# Side-chain swaps in a minibinder against a MazF toxin

The target was a MazF-family toxin from a Bacteroidota toxin-antitoxin system. The site comprised its C-terminal helix, a short acidic helix and the neighbouring loops, and the binder was a helical protein of 90 residues.

Target sequence: MKCRQGDIIEINFHFPDVGFKPHFAIVVSNDELQEIEGYIYVVLISSKQHNPEYSYTLTKEMTSYNFDKQSYVKCQILELSTSRDIIKRVGSIKRTYLLEIQQKIIQSIF

Starting binder: PVEEEKADPAAELAGMSPAERARYDRLKKENEELLEEKAKQTQARLRELQAAVASGSSGGAAEQLQENKENIKLHELVVEYTPGPEVPDQ

Predicted structure:
Amino acid sequence: MKCRQGDIIEINFHFPDVGFKPHFAIVVSNDELQEIEGYIYVVLISSKQHNPEYSYTLTKEMTSYNFDKQSYVKCQILELSTSRDIIKRVGSIKRTYLLEIQQKIIQSIF
Amino acid sequence: PVEEEKADPAAELAGMSPAERARYDRLKKENEELLEEKAKQTQARLRELQAAVASGSSGGAAEQLQENKENIKLHELVVEYTPGPEVPDQ
């Protein structure tokens, strides 16, 4: 399944310790990576803010998808996934807010 | 927000108000500068760790060197996928 940078997707994500679980994520990689290699980089979305220093709080104006609960982007982990693991696309985030998330990723990883 | 996804990212950029576009451009430049600063820090740390390993220093220098190499790889990935490359078509 194809997606684009900024899409909000549900993916069957492989957690090293627990195996595959469905999870919401934002695609942060460019479209060319997916077209050439079939890979994407994503950041996971959670309704729990376990690490406030590394999370980005989502608000309704940022996205075209209404989450049931207050949701946070976990910016300390950049995950490589395959586009074949995509279950569905549910919406997208506006480009300016995607840049804010990327800024948070840079600040959180390094 | 119902019918969302525009098929054309260039249309999203073209539809921004001047204030939105200025904020977008500022954030893009800030991200590029931040990545450059982090790359400098990581390269300086690499030199320190390489010297420590070469001098026979034990006690975790090799592990720290590996972590630093992984951070360098992450910098390269973030630079490569930076969302600046919006749309070639106008």

All structures and binding outcomes here were computed, and none was checked by experiment. Each candidate carried swaps in the binder and was compared with the baseline, the best design up to that point.

## Candidate 1

Threonine 82, in helix 3, was changed to phenylalanine. The threonine had only grazed target Gln5 and Gln102. With this swap the binder was predicted to bind better, and it became the baseline. The ring settled against target Val28, Leu78, Gln102 and Ile105, while its backbone hydrogen-bonded to Gln5 and Gln102. It probably filled a largely hydrophobic pocket beyond threonine's reach.

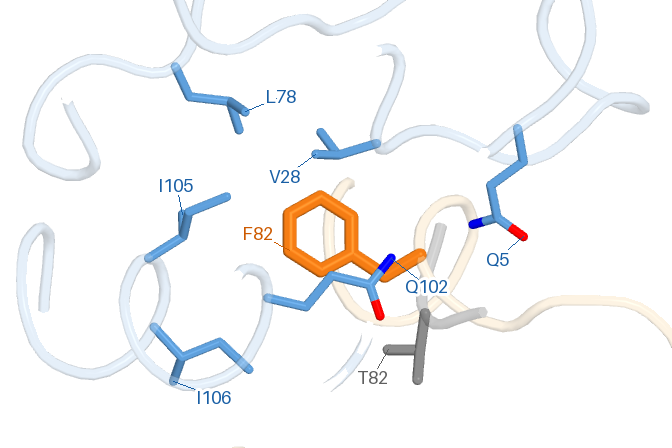
Threonine 82 (gray) to phenylalanine (orange), with target Val28, Leu78, Gln102 and Ile105 in blue. Only one of the repeated predictions is pictured each time, with dashes for its possible hydrogen bonds; the text follows the consensus of the predictions, so the two can differ.

## Candidate 2

Asparagine 71, which brushed target Ile109 and Phe110, went to leucine, and proline 83, whose backbone hydrogen-bonded to target Asn30, went to isoleucine. The pair left the modelled hold about as it was and was not kept. Leu71 met target Phe110 and Ile83 met target Gln102, but binder Pro9, Val78 and Phe82 each lost a contact, perhaps cancelling the gains.

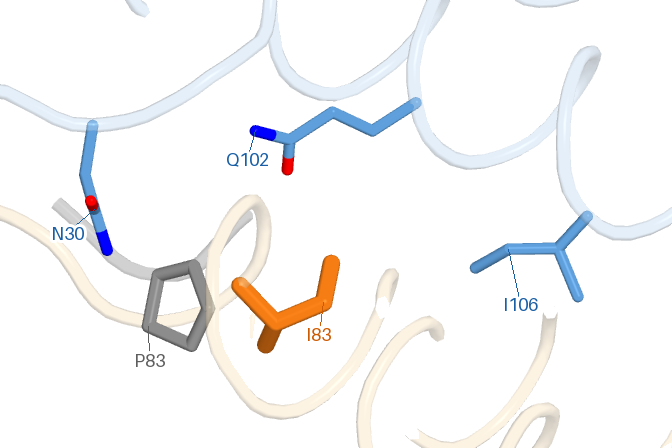
Proline 83 to isoleucine, with target Asn30, Gln102 and Ile106.

## Candidate 3

Proline 9, lying against target Arg95 in the binder's first helix, was swapped to isoleucine. With it in place, the binder was predicted to outbind the baseline by a wide margin, and replaced it. Ile9 still touched Arg95, while binder Pro1 and Glu5 now rested on target Glu35 and Asp31, respectively. Removing a proline may have let the helix seat itself better.

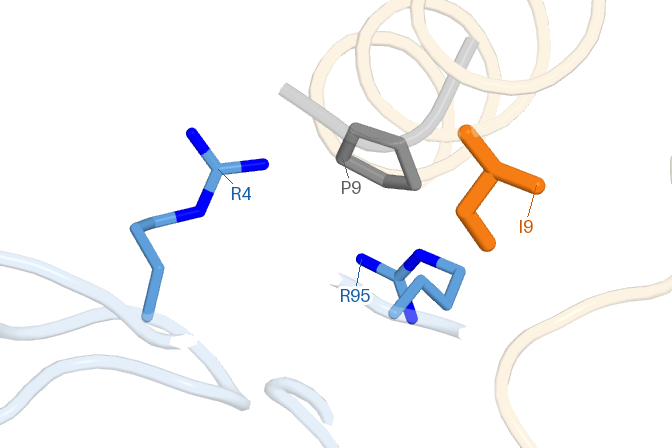
Proline 9 to isoleucine, with target Arg4 and Arg95.

## Candidate 4

Leucine 74, which reached from helix 3 to target Ile109 and Phe110, was changed to valine. Computed affinity decreased, and the swap was dropped. Valine kept only Phe110, and binder Val78 lost its contact with that ring. This patch seemed to need leucine's length.

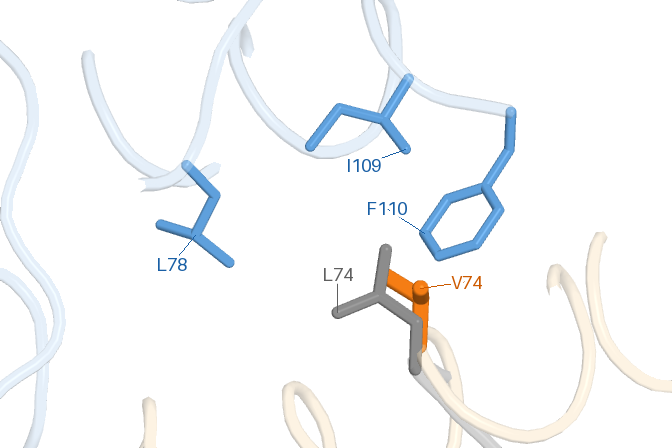
Leucine 74 to valine, with target Leu78, Ile109 and Phe110.

## Candidate 5

Arginine 23, resting on target Thr96, went to glutamate, and phenylalanine 82, in its pocket, went to leucine. This binder was expected to bind far worse, so the baseline stood. Glu23 put a negative charge beside target Glu100, and Leu82 no longer packed against target Leu78 or Gln102. Repulsion and an underfilled pocket could both have contributed.

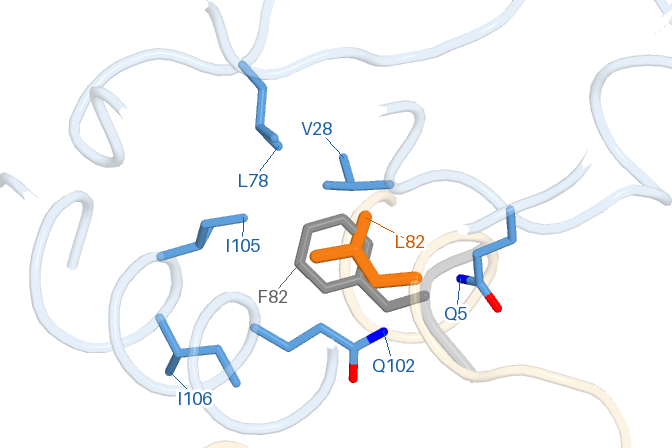
Phenylalanine 82 to leucine, with target Val28, Leu78, Gln102 and Ile105.

## Candidate 6

Phenylalanine 82, seated among target Val28, Leu78, Gln102 and Ile105, was swapped to glutamine. That left the predicted hold far looser, and the swap was discarded. The binder could not be placed reliably, so there were no contacts to read. A polar amide presumably suited the greasy pocket poorly.

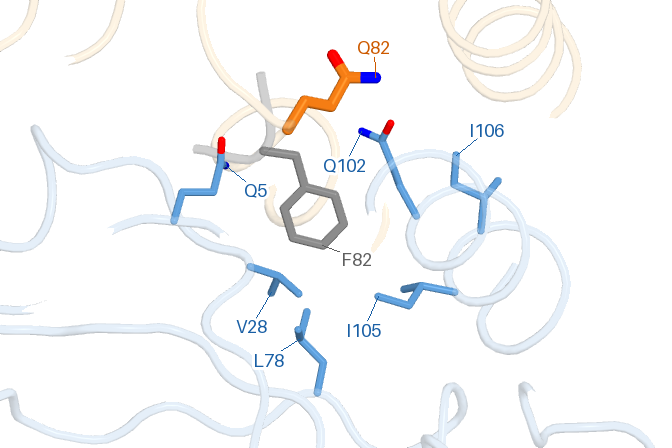
Phenylalanine 82 to glutamine, with target Val28, Leu78 and Ile105.

## Candidate 7

Glutamate 5 was changed to glutamine. It had leaned on target Asp31 and hydrogen-bonded to its backbone, despite their like charges. In the model this binder roughly matched the baseline, which stayed. Glutamine kept those contacts without the repulsion and added a hydrogen bond to target Gln5. Losing the salt bridge from binder Glu12 to target Arg95 may have offset that.

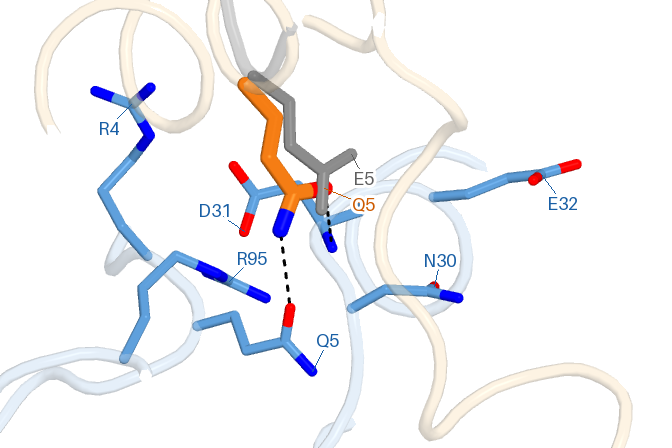
Glutamate 5 to glutamine, with target Gln5, Asp31 and Arg95.

## Candidate 8

Asparagine 31, in helix 2, went to glutamate. It had hydrogen-bonded to target Gln103 and the backbone of target Leu99. Predicted affinity fell, and asparagine was retained. Glu31 touched target Ile106 but made neither bond, and binder Glu30 also let go of Gln103. The likely problem was that a carboxylate cannot donate hydrogen bonds.

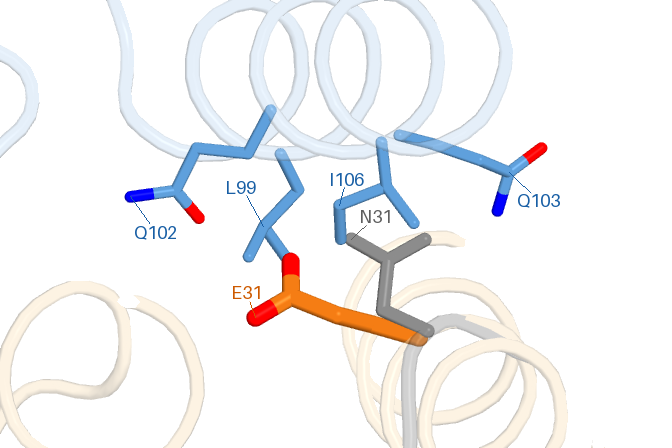
Asparagine 31 to glutamate, with target Leu99, Gln103 and Ile106.

## Candidate 9

Lysine 28, just within reach of target Leu99, was swapped to methionine. The binder was expected to bind much as before, and the swap was not carried forward. Methionine packed against Leu99, a gain possibly balanced by losing the salt bridge between binder Glu12 and target Arg95.

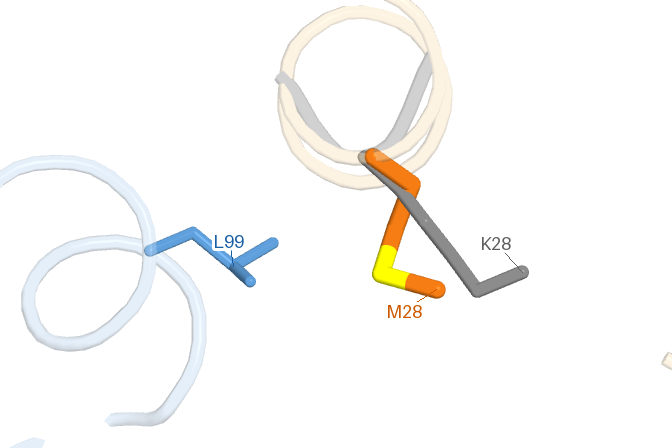
Lysine 28 to methionine, with target Leu99.

## Candidate 10

Proline 1, lying on target Glu35, went to glycine, and asparagine 71, skimming target Phe110, went to leucine. Together they tightened the predicted hold, giving a new baseline. Gly1 made little contact, but binder Val2 now reached target Glu32, and binder Glu5 reached target Arg4 and Asn30. Leu71 lay against Phe110, although binder Leu74 lost target Ile109. Either the rearranged N-terminus or the added hydrophobic contact could have helped; neither swap was tested alone.

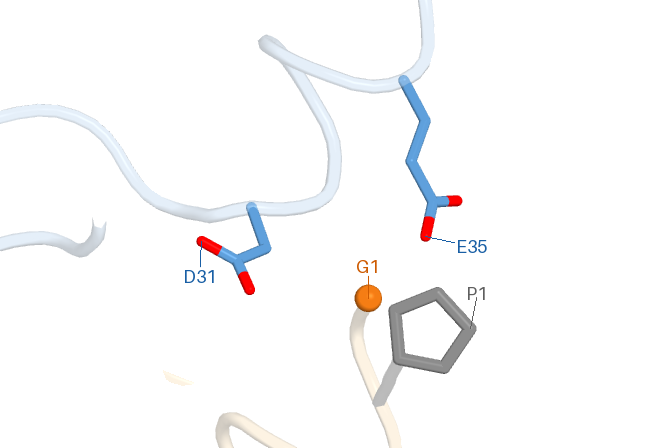
Proline 1 to glycine, with target Asp31 and Glu35.

## Candidate 11

Phenylalanine 82, still against target Val28, Leu78, Gln102 and Ile105, was changed to alanine. The modelled binder fell far short of the baseline and was set aside. The backbone hydrogen bonds to target Gln5 and Gln102 survived while the packing vanished, suggesting that the ring supplied most of this position's value.

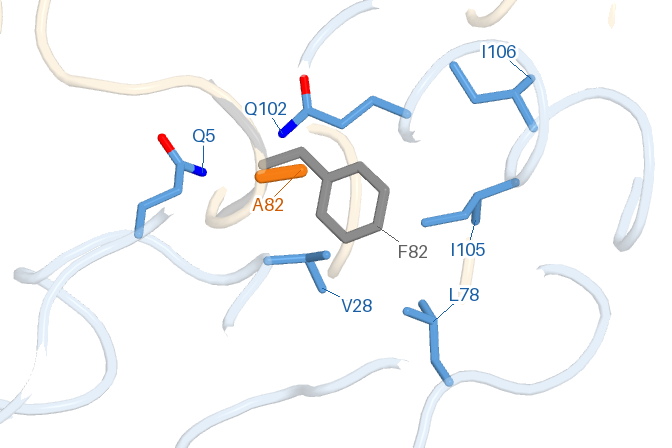
Phenylalanine 82 to alanine, with target Gln5, Val28, Leu78, Gln102 and Ile105.

## Candidate 12

Valine 2 went to glutamate and leucine 71 to aspartate. The valine had touched target Glu32 and made a backbone hydrogen bond to target Glu35, while the leucine had rested on target Phe110. Computed affinity dropped, and neither swap was kept. Glu2 scarcely reached Glu35, and Asp71 only grazed Phe110. Carboxylates plausibly suited neither the acidic helix nor the aromatic ring, though their effects could not be separated.

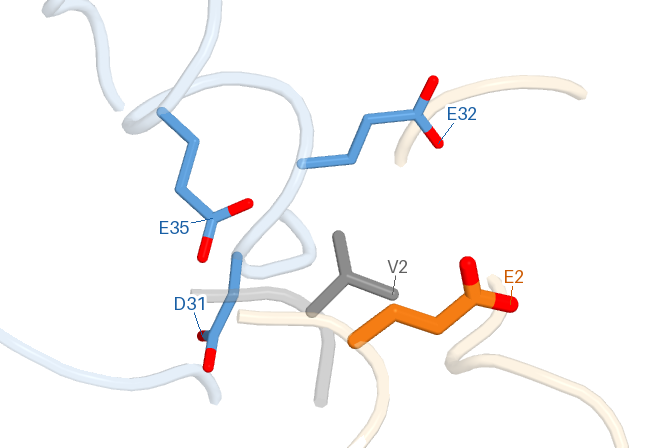
Valine 2 to glutamate, with target Asp31, Glu32 and Glu35.

## Candidate 13

Asparagine 31, hydrogen-bonded to the target's Gln103 and Leu99 backbone, was swapped to threonine. The binder was predicted to bind about equally well, so the baseline remained. Threonine lost the Leu99 bond but kept Gln103, which binder Leu27 and Leu34 now also contacted, although binder Glu30 lost its bond there. Set beside the glutamate result, this suggested that a neutral partner for Gln103 was enough.

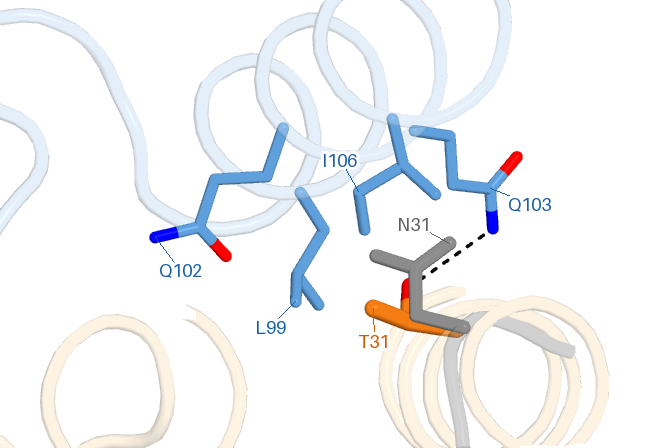
Asparagine 31 to threonine, with target Leu99 and Gln103.

## Candidate 14

Lysine 38, in helix 2, was changed to tryptophan. It had lain along target Phe110 and hydrogen-bonded to its backbone. The swap loosened the modelled hold and was rejected. Tryptophan kept the packing but lost the bond. Since Phe110 ended the target chain, a positive amine may have been especially well suited there.

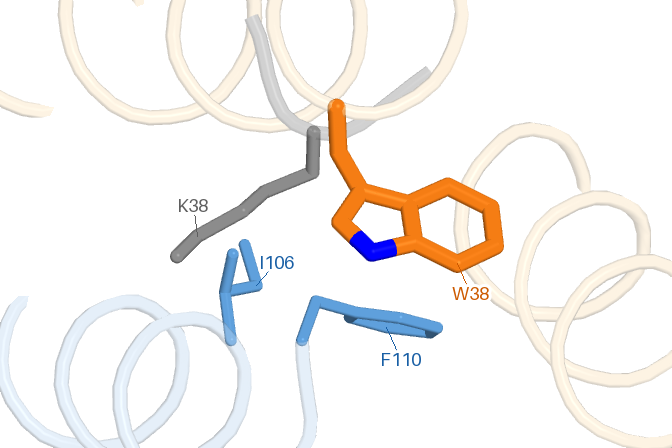
Lysine 38 to tryptophan, with target Ile106 and Phe110.

## Candidate 15

Valine 2, in contact with target Glu32 and Glu35, went to leucine, and isoleucine 9, on target Arg95, went to glutamate. With both in place, the binder was predicted to underperform the baseline, which was kept. Glu9 formed a salt bridge with Arg95, but Leu2 only brushed Glu35, and binder Glu5 slipped off target Arg4 and Asn30. The bridge apparently did not repay those losses, which either swap might have caused.

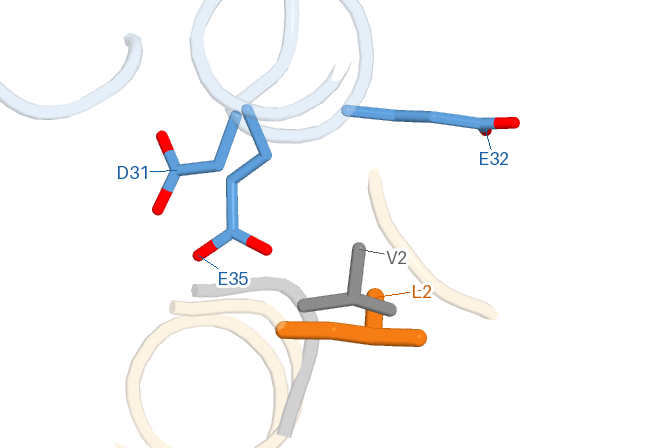
Valine 2 to leucine, with target Asp31, Glu32 and Glu35.

## Candidate 16

Aspartate 8, salt-bridged to target Arg4, went to alanine. Glutamate 80, close to target Glu32 and hydrogen-bonded through its backbone to target Asn30, went to lysine. Predicted affinity was essentially maintained, and the baseline stayed. Lys80 kept the backbone bond and removed a like-charge pairing, while Ala8 gave up the bridge, so the effects may have cancelled.

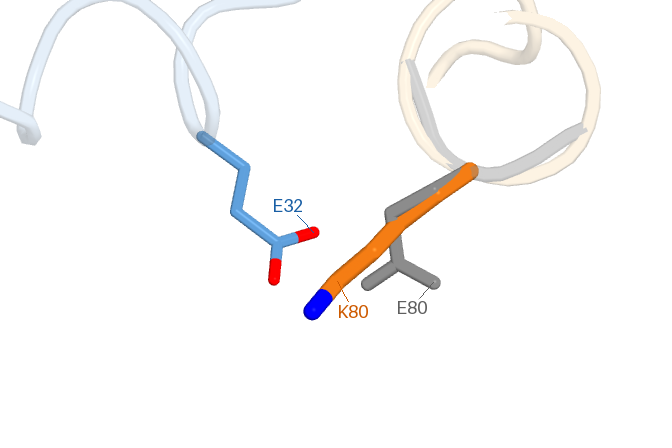
Glutamate 80 to lysine, with target Glu32.

## What the target wants from a binder

The best design was candidate 10, predicted to bind far better than the start. It carried proline 1 to glycine, proline 9 to isoleucine, asparagine 71 to leucine and threonine 82 to phenylalanine.

Final binder: GVEEEKADIAAELAGMSPAERARYDRLKKENEELLEEKAKQTQARLRELQAAVASGSSGGAAEQLQENKELIKLHELVVEYFPGPEVPDQ

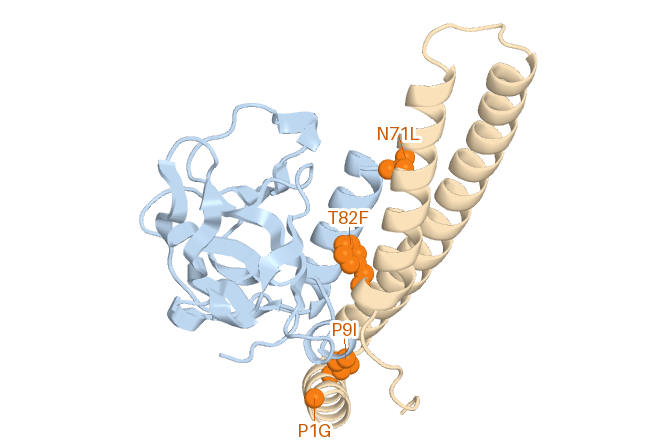
The final complex, with the target pale blue, the binder pale orange and the side chains that differ from the start as orange spheres.

The predictions most strongly favored phenylalanine at binder position 82, filling the pocket lined by target Val28, Leu78 and Ile105, and isoleucine over proline at 9, beside target Arg95. Around target Phe110 they favored leucine at binder position 74 and a hydrogen-bonding lysine at 38. Target Gln103 was best served by a neutral polar residue at binder position 31, either asparagine or threonine. Support for binder Gly1, Val2 and Leu71 came only from paired swaps.

The predictions argued against smaller or polar residues at binder position 82, valine at 74, tryptophan at 38 and glutamate at 31. Less certainly, they also disfavored new acidic side chains facing the target's acidic helix, Glu100 or Phe110.